# Fitting a nanobody to an aromatic patch on adenylosuccinate lyase

Tryptophan, tyrosine and phenylalanine offer a binder broad, greasy faces to lean against. At this site, though, they are interspersed with arginine, glutamine and histidine, whose polar groups are costly to bury without a partner. The chemical problem is to cover the rings while satisfying their neighbours.

The target is a bacterial adenylosuccinate lyase, possibly just one domain of it, and the binder is a 121-residue nanobody. All structures here, and all verdicts on whether binding rises, falls or holds, are computed rather than measured.

Target sequence: MLHRHLNHQRYTLAAIDDAIARGRWGDWAELRQAALSDPVLLDKIERVCQARTADPYAQRYHFWRHYAQQHRASA

Starting nanobody: QVQLVESGGGSVQAGGSLRLSCAASGVTINKNLMGWFRQAPGKQREFVAAIMPGTTLGYYADSVKGRFTITRDNAKNTMYLQMDSLKPEDTAVYYCNAVGLFSGPYLQSYWGQGTQVTVSS

Folding the sequences together gives this model.
Amino acid sequence: MLHRHLNHQRYTLAAIDDAIARGRWGDWAELRQAALSDPVLLDKIERVCQARTADPYAQRYHFWRHYAQQHRASA
Amino acid sequence: QVQLVESGGGSVQAGGSLRLSCAASGVTINKNLMGWFRQAPGKQREFVAAIMPGTTLGYYADSVKGRFTITRDNAKNTMYLQMDSLKPEDTAVYYCNAVGLFSGPYLQSYWGQGTQVTVSS
Repeated sequence: MLHRHLNHQRYTLAAIDDAIARGRWGDWAELRQAALSDPVLLDKIERVCQARTADPYAQRYHFWRHYAQQHRASA
Repeated sequence: QVQLVESGGGSVQAGGSLRLSCAASGVTINKNLMGWFRQAPGKQREFVAAIMPGTTLGYYADSVKGRFTITRDNAKNTMYLQMDSLKPEDTAVYYCNAVGLFSGPYLQSYWGQGTQVTVSS
């Protein structure tokens, strides 16, 4: 479960967007876990969130944008 | 049924402090993503702060980082936003938000009714 699904190459921008907008807690947990060890994935998450500013799910994208920013700054 | 009730808003001079509360029912704040958003007149609702389930680590918008602190009290099932060094730009209606799996296969958002914060120069 953890090994292959934590690879940033498996997370396309579309897959990240889908996880944020329609994912379950498990999908969010997998994304967080993958992002903890992968600054490239944090950059992708931020890009997805910046592209979705007018989306009705904006609260989730604003959380994930700031999550990505804070974990990069904390690294 | 999920219900979120904000309180603690009011008027304050610039540089002052307020503490907002969000009392939750129908949801356990420690098991869900809890957050604060705000909306100033004529602007889109914007993220202020959030706290992940099972942690004490808060996440903040750049405009409030270092001035605002999000916390929760699991015994009271209540989330707080301590707002220090308030600026006129912080004037907005502040909304409590919960994100979690309450029904169905996807994460859902619930919102409180909001509490007004007014910061005068």

Residues are numbered sequentially along each chain, without an antibody numbering scheme. Every mutation is in the nanobody, and each variant is compared with the baseline, the best design so far.

## Leu33His and Leu107Ala

This variant puts a polar ring at position 33 in CDR1 and trims position 107 in CDR3 to a methyl group. The starting design has no reliable placement on the target, so neither leucine has known contacts. Should this be considered a gain-of-binding variant?

Prediction: No, it loses binding.

The variant cannot be placed reliably either. Shedding hydrophobic surface may hurt, but the two mutations cannot be judged separately. The starting design remains the baseline.

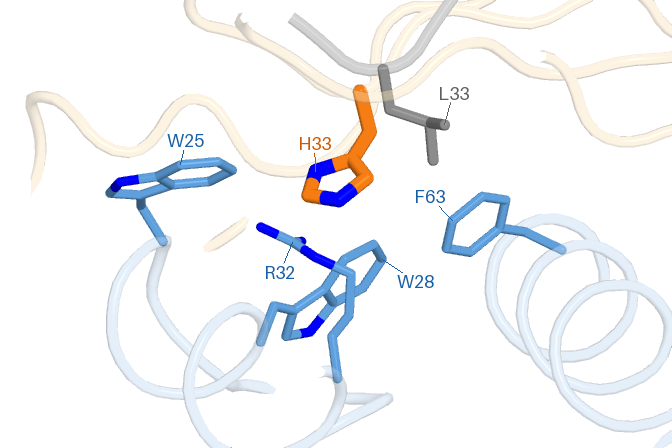
Leu33His near target Trp25, Trp28, Arg32 and Phe63, with the old side chain in gray, the new one in orange and target residues in blue. Here and below, any dashes link polar atoms that lie close in one sampled model; only those that persist from model to model count as bonds in the text.

## Asn32Leu and Tyr59Leu

Leucine replaces both an amide in CDR1 and an aromatic ring in CDR2, neither with established contacts. How would you characterise the impact on the bound state?

Prediction: The bound state is destabilised.

The binding position is still uncertain, so no contact explains the loss. Both mutations are dropped.

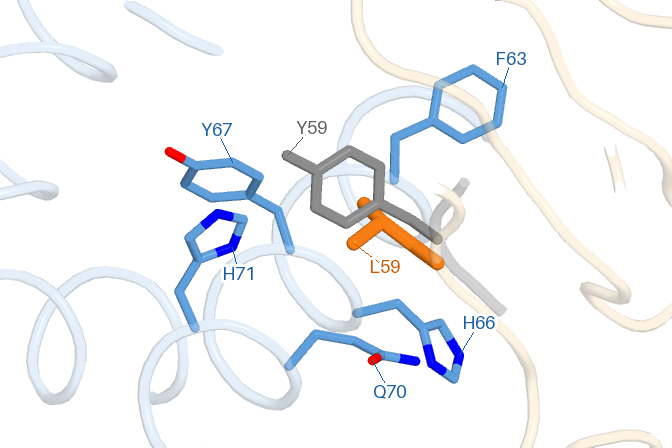
Tyr59Leu with target Phe63, His66, Tyr67, Gln70 and His71.

## Leu33Phe

Here CDR1's Leu33, whose partners are still undefined, becomes a larger, flatter hydrophobic residue. Does Leu33Phe sacrifice binding strength?

Prediction: Yes, strength is sacrificed.

No dependable complex emerges. An aromatic target evidently does not reward every added ring, and leucine stays.

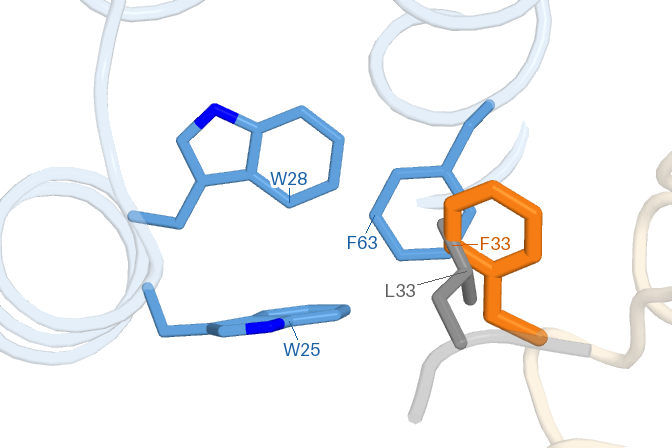
Leu33Phe with target Trp25, Trp28 and Phe63.

## Leu57Phe

The same exchange is made in CDR2, at another leucine with no assigned contacts. How would binding shift if the nanobody took on Leu57Phe?

Prediction: It would probably not shift.

With both designs lacking a trustworthy placement, the tie says little about this position. The baseline is unchanged.

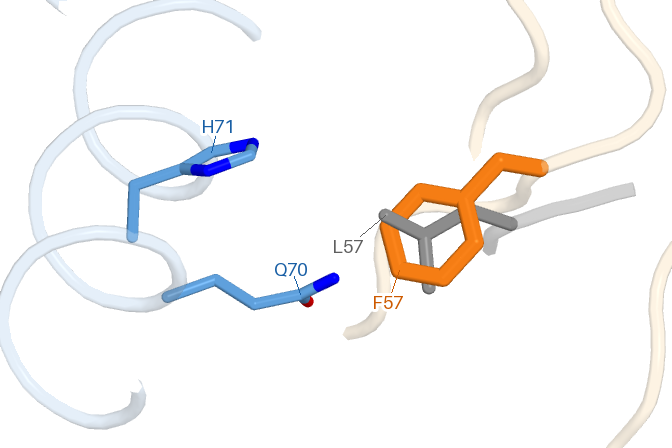
Leu57Phe with target Gln70 and His71.

## Asn32Val and Leu33Val

Two adjacent CDR1 residues, neither with a known partner, become short, branched valines. Should this be considered a gain-of-binding variant?

Prediction: No, it loses binding.

The complex remains unresolved, leaving the cause open. Neither valine is kept.

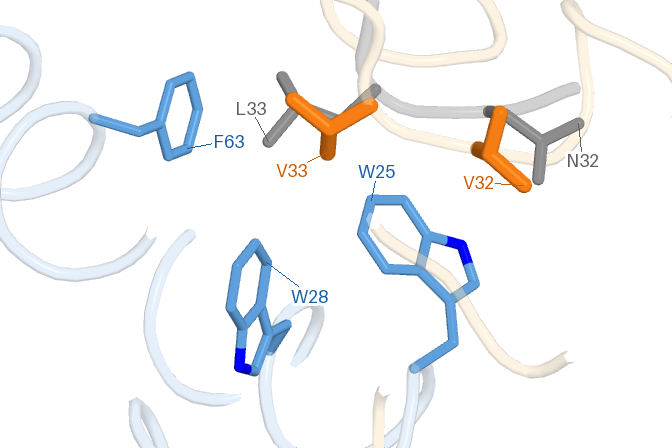
Asn32Val and Leu33Val with target Trp25, Trp28 and Phe63.

## Leu107Tyr and Ser109Asn

In CDR3, a leucine becomes a phenol and a serine becomes an amide. Neither original residue has contacts that can be trusted. What is the impact on the bound state?

Prediction: The bound state is stabilised.

The nanobody now settles into a credible position. Its Tyr107 grazes target Arg22, and its Asn109 rests against target Gln59. A ring beside an arginine and an amide beside a glutamine are both sensible pairings, but either mutation could be responsible. Both enter the baseline.

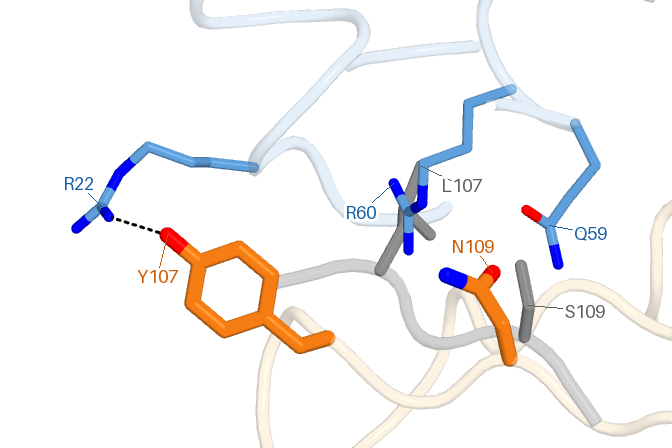
Leu107Tyr and Ser109Asn, with the two designs superimposed and target Arg22, Gln59 and Arg60 drawn.

## Asn97Ser

Asn97, at the base of CDR3, lies against target Gln59. Serine is smaller but still polar. Does Asn97Ser sacrifice binding strength?

Prediction: No, strength improves.

Ser97 keeps the contact, and the backbone of nanobody Tyr110 gains a hydrogen bond to the same glutamine. The smaller side chain plausibly lets that glutamine nestle closer to the loop's main chain. Ser97 is carried forward.

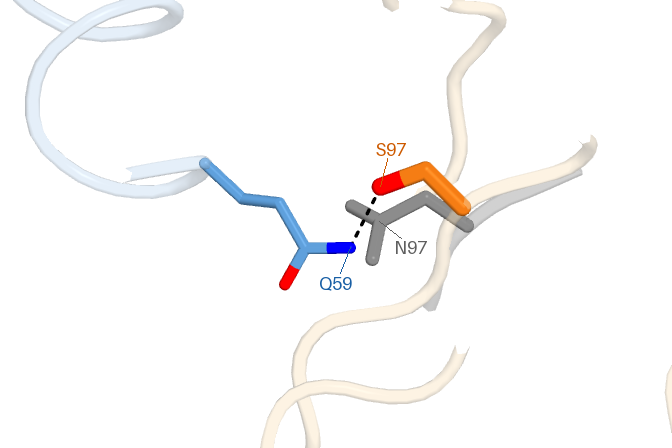
Asn97Ser with target Gln59.

## Phe102Arg

Phe102 in CDR3 leans on target Trp25. Arginine swaps its ring for a flexible, positively charged chain. How would binding shift with Phe102Arg?

Prediction: It would likely weaken.

Arg102 finds no lasting partner on the target. Arginine can stack on tryptophan, but nearby target arginines may make the charge unwelcome here. The baseline keeps phenylalanine.

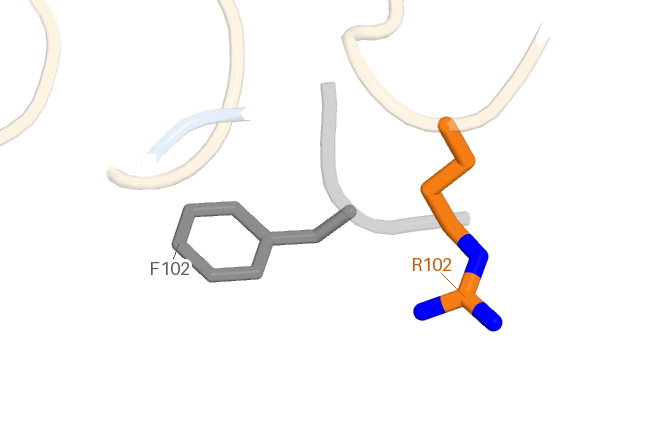
Phe102Arg, with the two designs superimposed and no target residue close enough to draw.

## Tyr59His

The nanobody's Tyr59 in CDR2 spans target Phe63, His66, Tyr67, Gln70 and His71, and hydrogen-bonds to that last histidine. Should Tyr59His be considered a gain-of-binding variant?

Prediction: No, it loses binding.

The new histidine touches only target Phe63 and Tyr67, and the hydrogen bond is gone. Its smaller ring probably cannot reach as far along the helix. Tyrosine is retained.

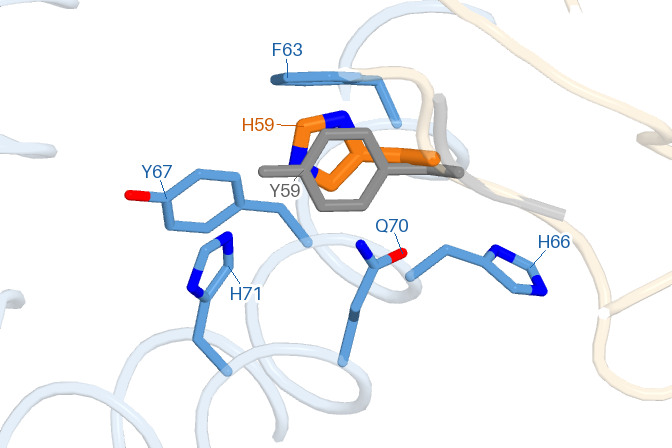
Tyr59His with target Phe63, His66, Tyr67, Gln70 and His71.

## Tyr59Asp

The same tyrosine, with its broad helix contact and its bond to target His71, now becomes a short carboxylate. How would you characterise the impact on the bound state?

Prediction: The bound state is greatly destabilised.

The nanobody no longer has a convincing position on the target. Aspartate offers neither ring nor reach, and would probably bury a charge among aromatics. The histidine result, and more weakly the earlier paired leucine, also suggest a need for tyrosine's size and hydroxyl. Tyr59 stays.

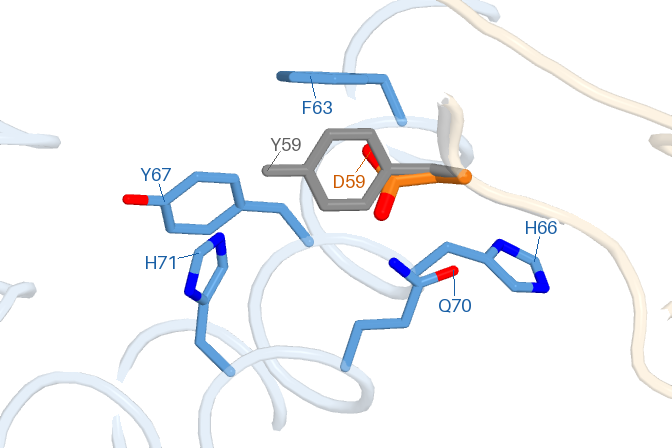
Tyr59Asp, with the two designs superimposed and target Phe63, His66, Tyr67, Gln70 and His71 drawn.

## Gly58His and Tyr110His

Gly58 in CDR2 and Tyr110 in CDR3 both hydrogen-bond through their backbones, to target Gln70 and Gln59 respectively. Does changing both to histidine sacrifice binding strength?

Prediction: Yes, strength is sacrificed.

Both bonds survive, so the contacts do not explain the decline. Lost glycine flexibility or altered packing within the nanobody could contribute. The pair is set aside.

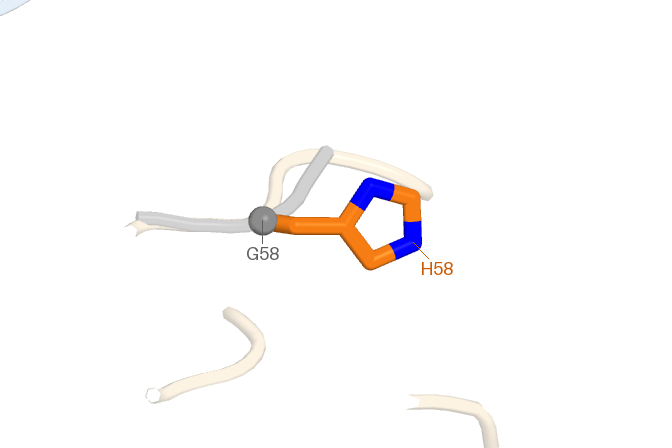
Gly58His, with no target residue close enough to draw.

## Pro53Tyr and Leu101Phe

Pro53 in CDR2 touches target Trp25. Leu101 in CDR3 contacts target Trp25 and Trp28, and forms a backbone-to-backbone hydrogen bond with the former. How would binding shift if both became aromatic?

Prediction: It would likely weaken.

Tyr53 makes no persistent contact, while Phe101 still touches target Trp25 but loses Trp28 and the backbone bond. Nanobody Gly100 also loses its backbone bond to target Arg60. Extra bulk may push the loops out of register, though the blame cannot be divided. Neither mutation is adopted.

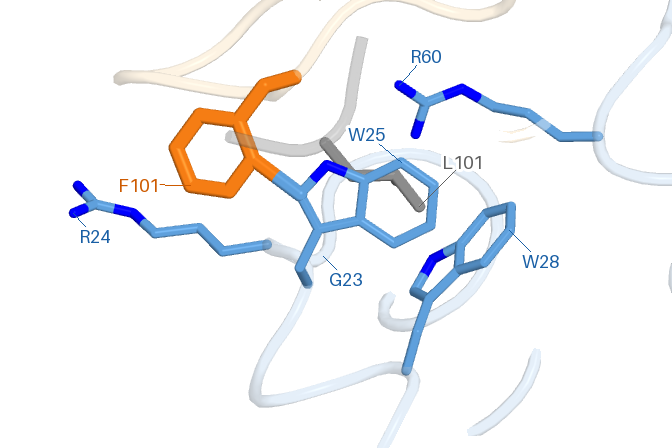
Leu101Phe with target Gly23, Arg24, Trp25, Trp28 and Arg60.

## Asn109Gln

Asn109 in CDR3 sits against target Gln59. Glutamine carries the same amide one methylene further out. Should Asn109Gln be considered a gain-of-binding variant?

Prediction: Yes, it gains binding.

Gln109 keeps the contact and adds hydrogen bonds to the target backbone at Tyr57 and Gln59. The backbone of nanobody Ala98 also gains a bond to target Gln59. The extra length seems to bring the amide within reach of partners that asparagine misses. Gln109 joins the baseline.

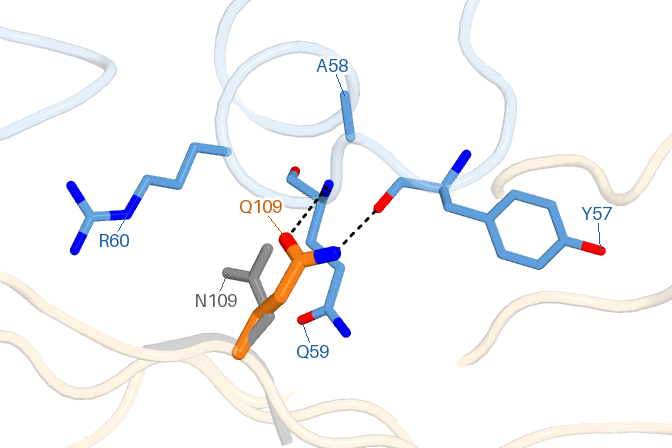
Asn109Gln with target Tyr57, Ala58, Gln59 and Arg60.

## Tyr107Leu

In the current baseline, CDR3's Tyr107 lies among target Arg22, Arg24 and Arg60. This mutation restores the original leucine. What is its impact on the bound state?

Prediction: The bound state is greatly destabilised.

Leu107 leaves target Arg22 and Arg24 for Trp25 and Trp28, while still touching Arg60 and bonding to it through its backbone. Nanobody Met52 loses target Trp25, and nanobody Ala98 loses its bond to target Gln59.

Tyrosine can offer arginines cation–π interactions that leucine cannot, which may hold the loop in place. This reversal isolates the value of Tyr107 in the present design, and it stays.

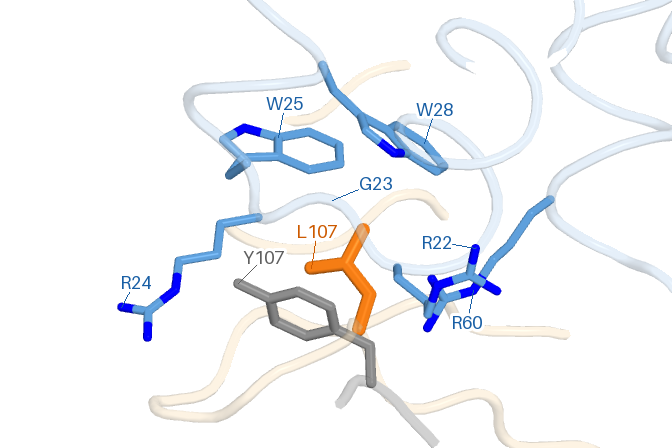
Tyr107Leu with target Arg22, Gly23, Arg24, Trp25, Trp28 and Arg60.

## Leu33Tyr

CDR1's Leu33 now has defined partners, target Trp28 and Phe63. Does replacing it with tyrosine sacrifice binding strength?

Prediction: Yes, a great deal of strength is sacrificed.

Tyr33 touches the same two rings, but its surroundings rearrange. Nanobody Phe37, Phe47 and Val99 pick up target Phe63, while nanobody Tyr59 loses it and Met52 loses target Trp25. New contacts evidently need not mean a better fit.

Phenylalanine also fared worse here, as did histidine and valine in paired variants, so leucine's particular size and shape probably suit this spot. It is kept.

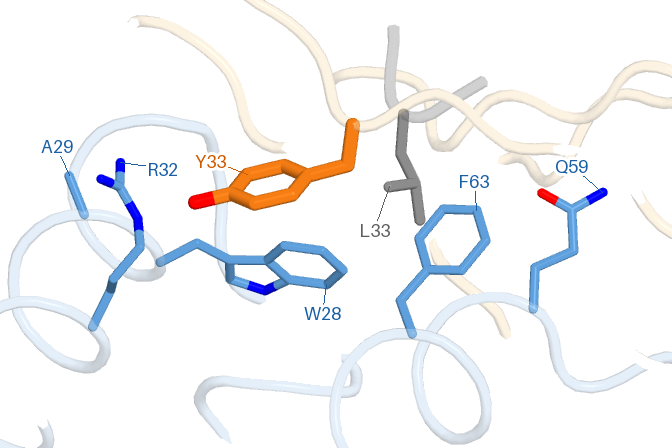
Leu33Tyr with target Trp28, Ala29, Arg32, Gln59 and Phe63.

## Val99Phe

Val99 in CDR3 fits against target Gln59 and Arg60. How would binding shift if the nanobody took on a phenylalanine here?

Prediction: It would likely weaken sharply.

Phe99 retains only target Arg60. Nanobody Ser97 trades its packing against target Gln59 for a hydrogen bond, but Ala98 loses its backbone bond to that glutamine, and framework Gln44 parts from target Pro56. The ring probably crowds a closely fitted polar region. Valine remains.

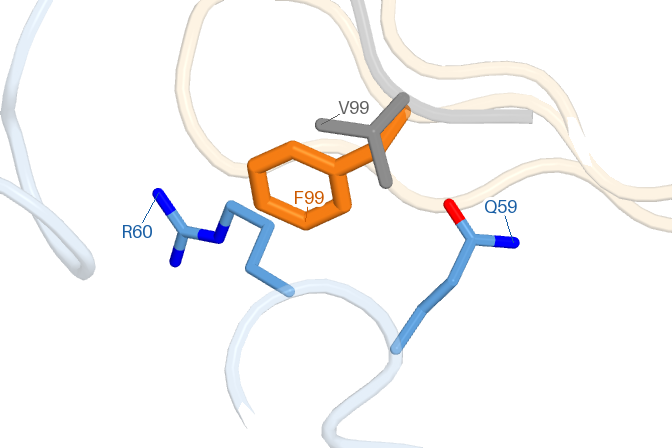
Val99Phe with target Gln59 and Arg60.

## The best design

The overall best carries Asn97Ser, Leu107Tyr and Ser109Gln, the last reached by way of asparagine. It is predicted to bind far better than the starting nanobody, with a confidently modelled interface.

Final nanobody: QVQLVESGGGSVQAGGSLRLSCAASGVTINKNLMGWFRQAPGKQREFVAAIMPGTTLGYYADSVKGRFTITRDNAKNTMYLQMDSLKPEDTAVYYCSAVGLFSGPYYQQYWGQGTQVTVSS

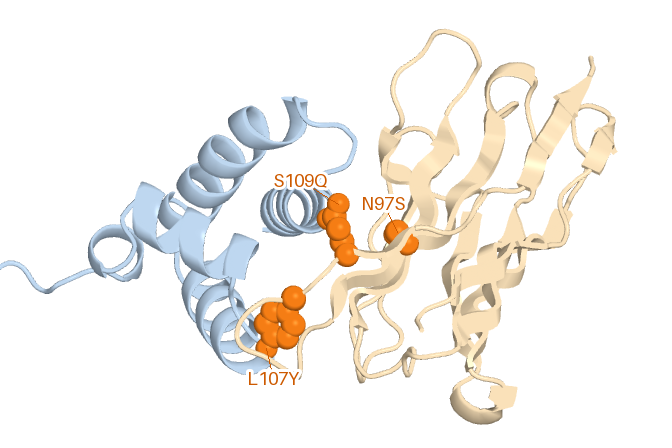
The final complex, with the target in pale blue, the nanobody in pale orange and side chains that differ from the start as orange spheres.

## What this target wants

Around target Gln59, the predictions favor a close polar fit from CDR3: a small serine at 97, a compact valine at 99 and a glutamine at 109 long enough to reach the target's main chain. The backbones of nanobody Ala98 and Tyr110 add hydrogen bonds. Framework residues Phe37, Gln44, Arg45, Phe47 and Trp111 cover the target from Pro56 to His66, though none was varied.

Two nanobody tyrosines are favored: Tyr107 among the target's arginines, and Tyr59 along the helix from target Phe63 to His71. The target's tryptophans are covered by the nanobody's hydrophobic Leu33, Met52, Pro53, Leu101 and Phe102.

The predictions argue against charge at nanobody positions 59 and 102, a smaller ring at 59, leucine at 107, and aromatic bulk at 33, at 99, or at 53 and 101 together. They favor keeping the rings already at the interface and sizing the residues around them so that the backbone hydrogen bonds can form.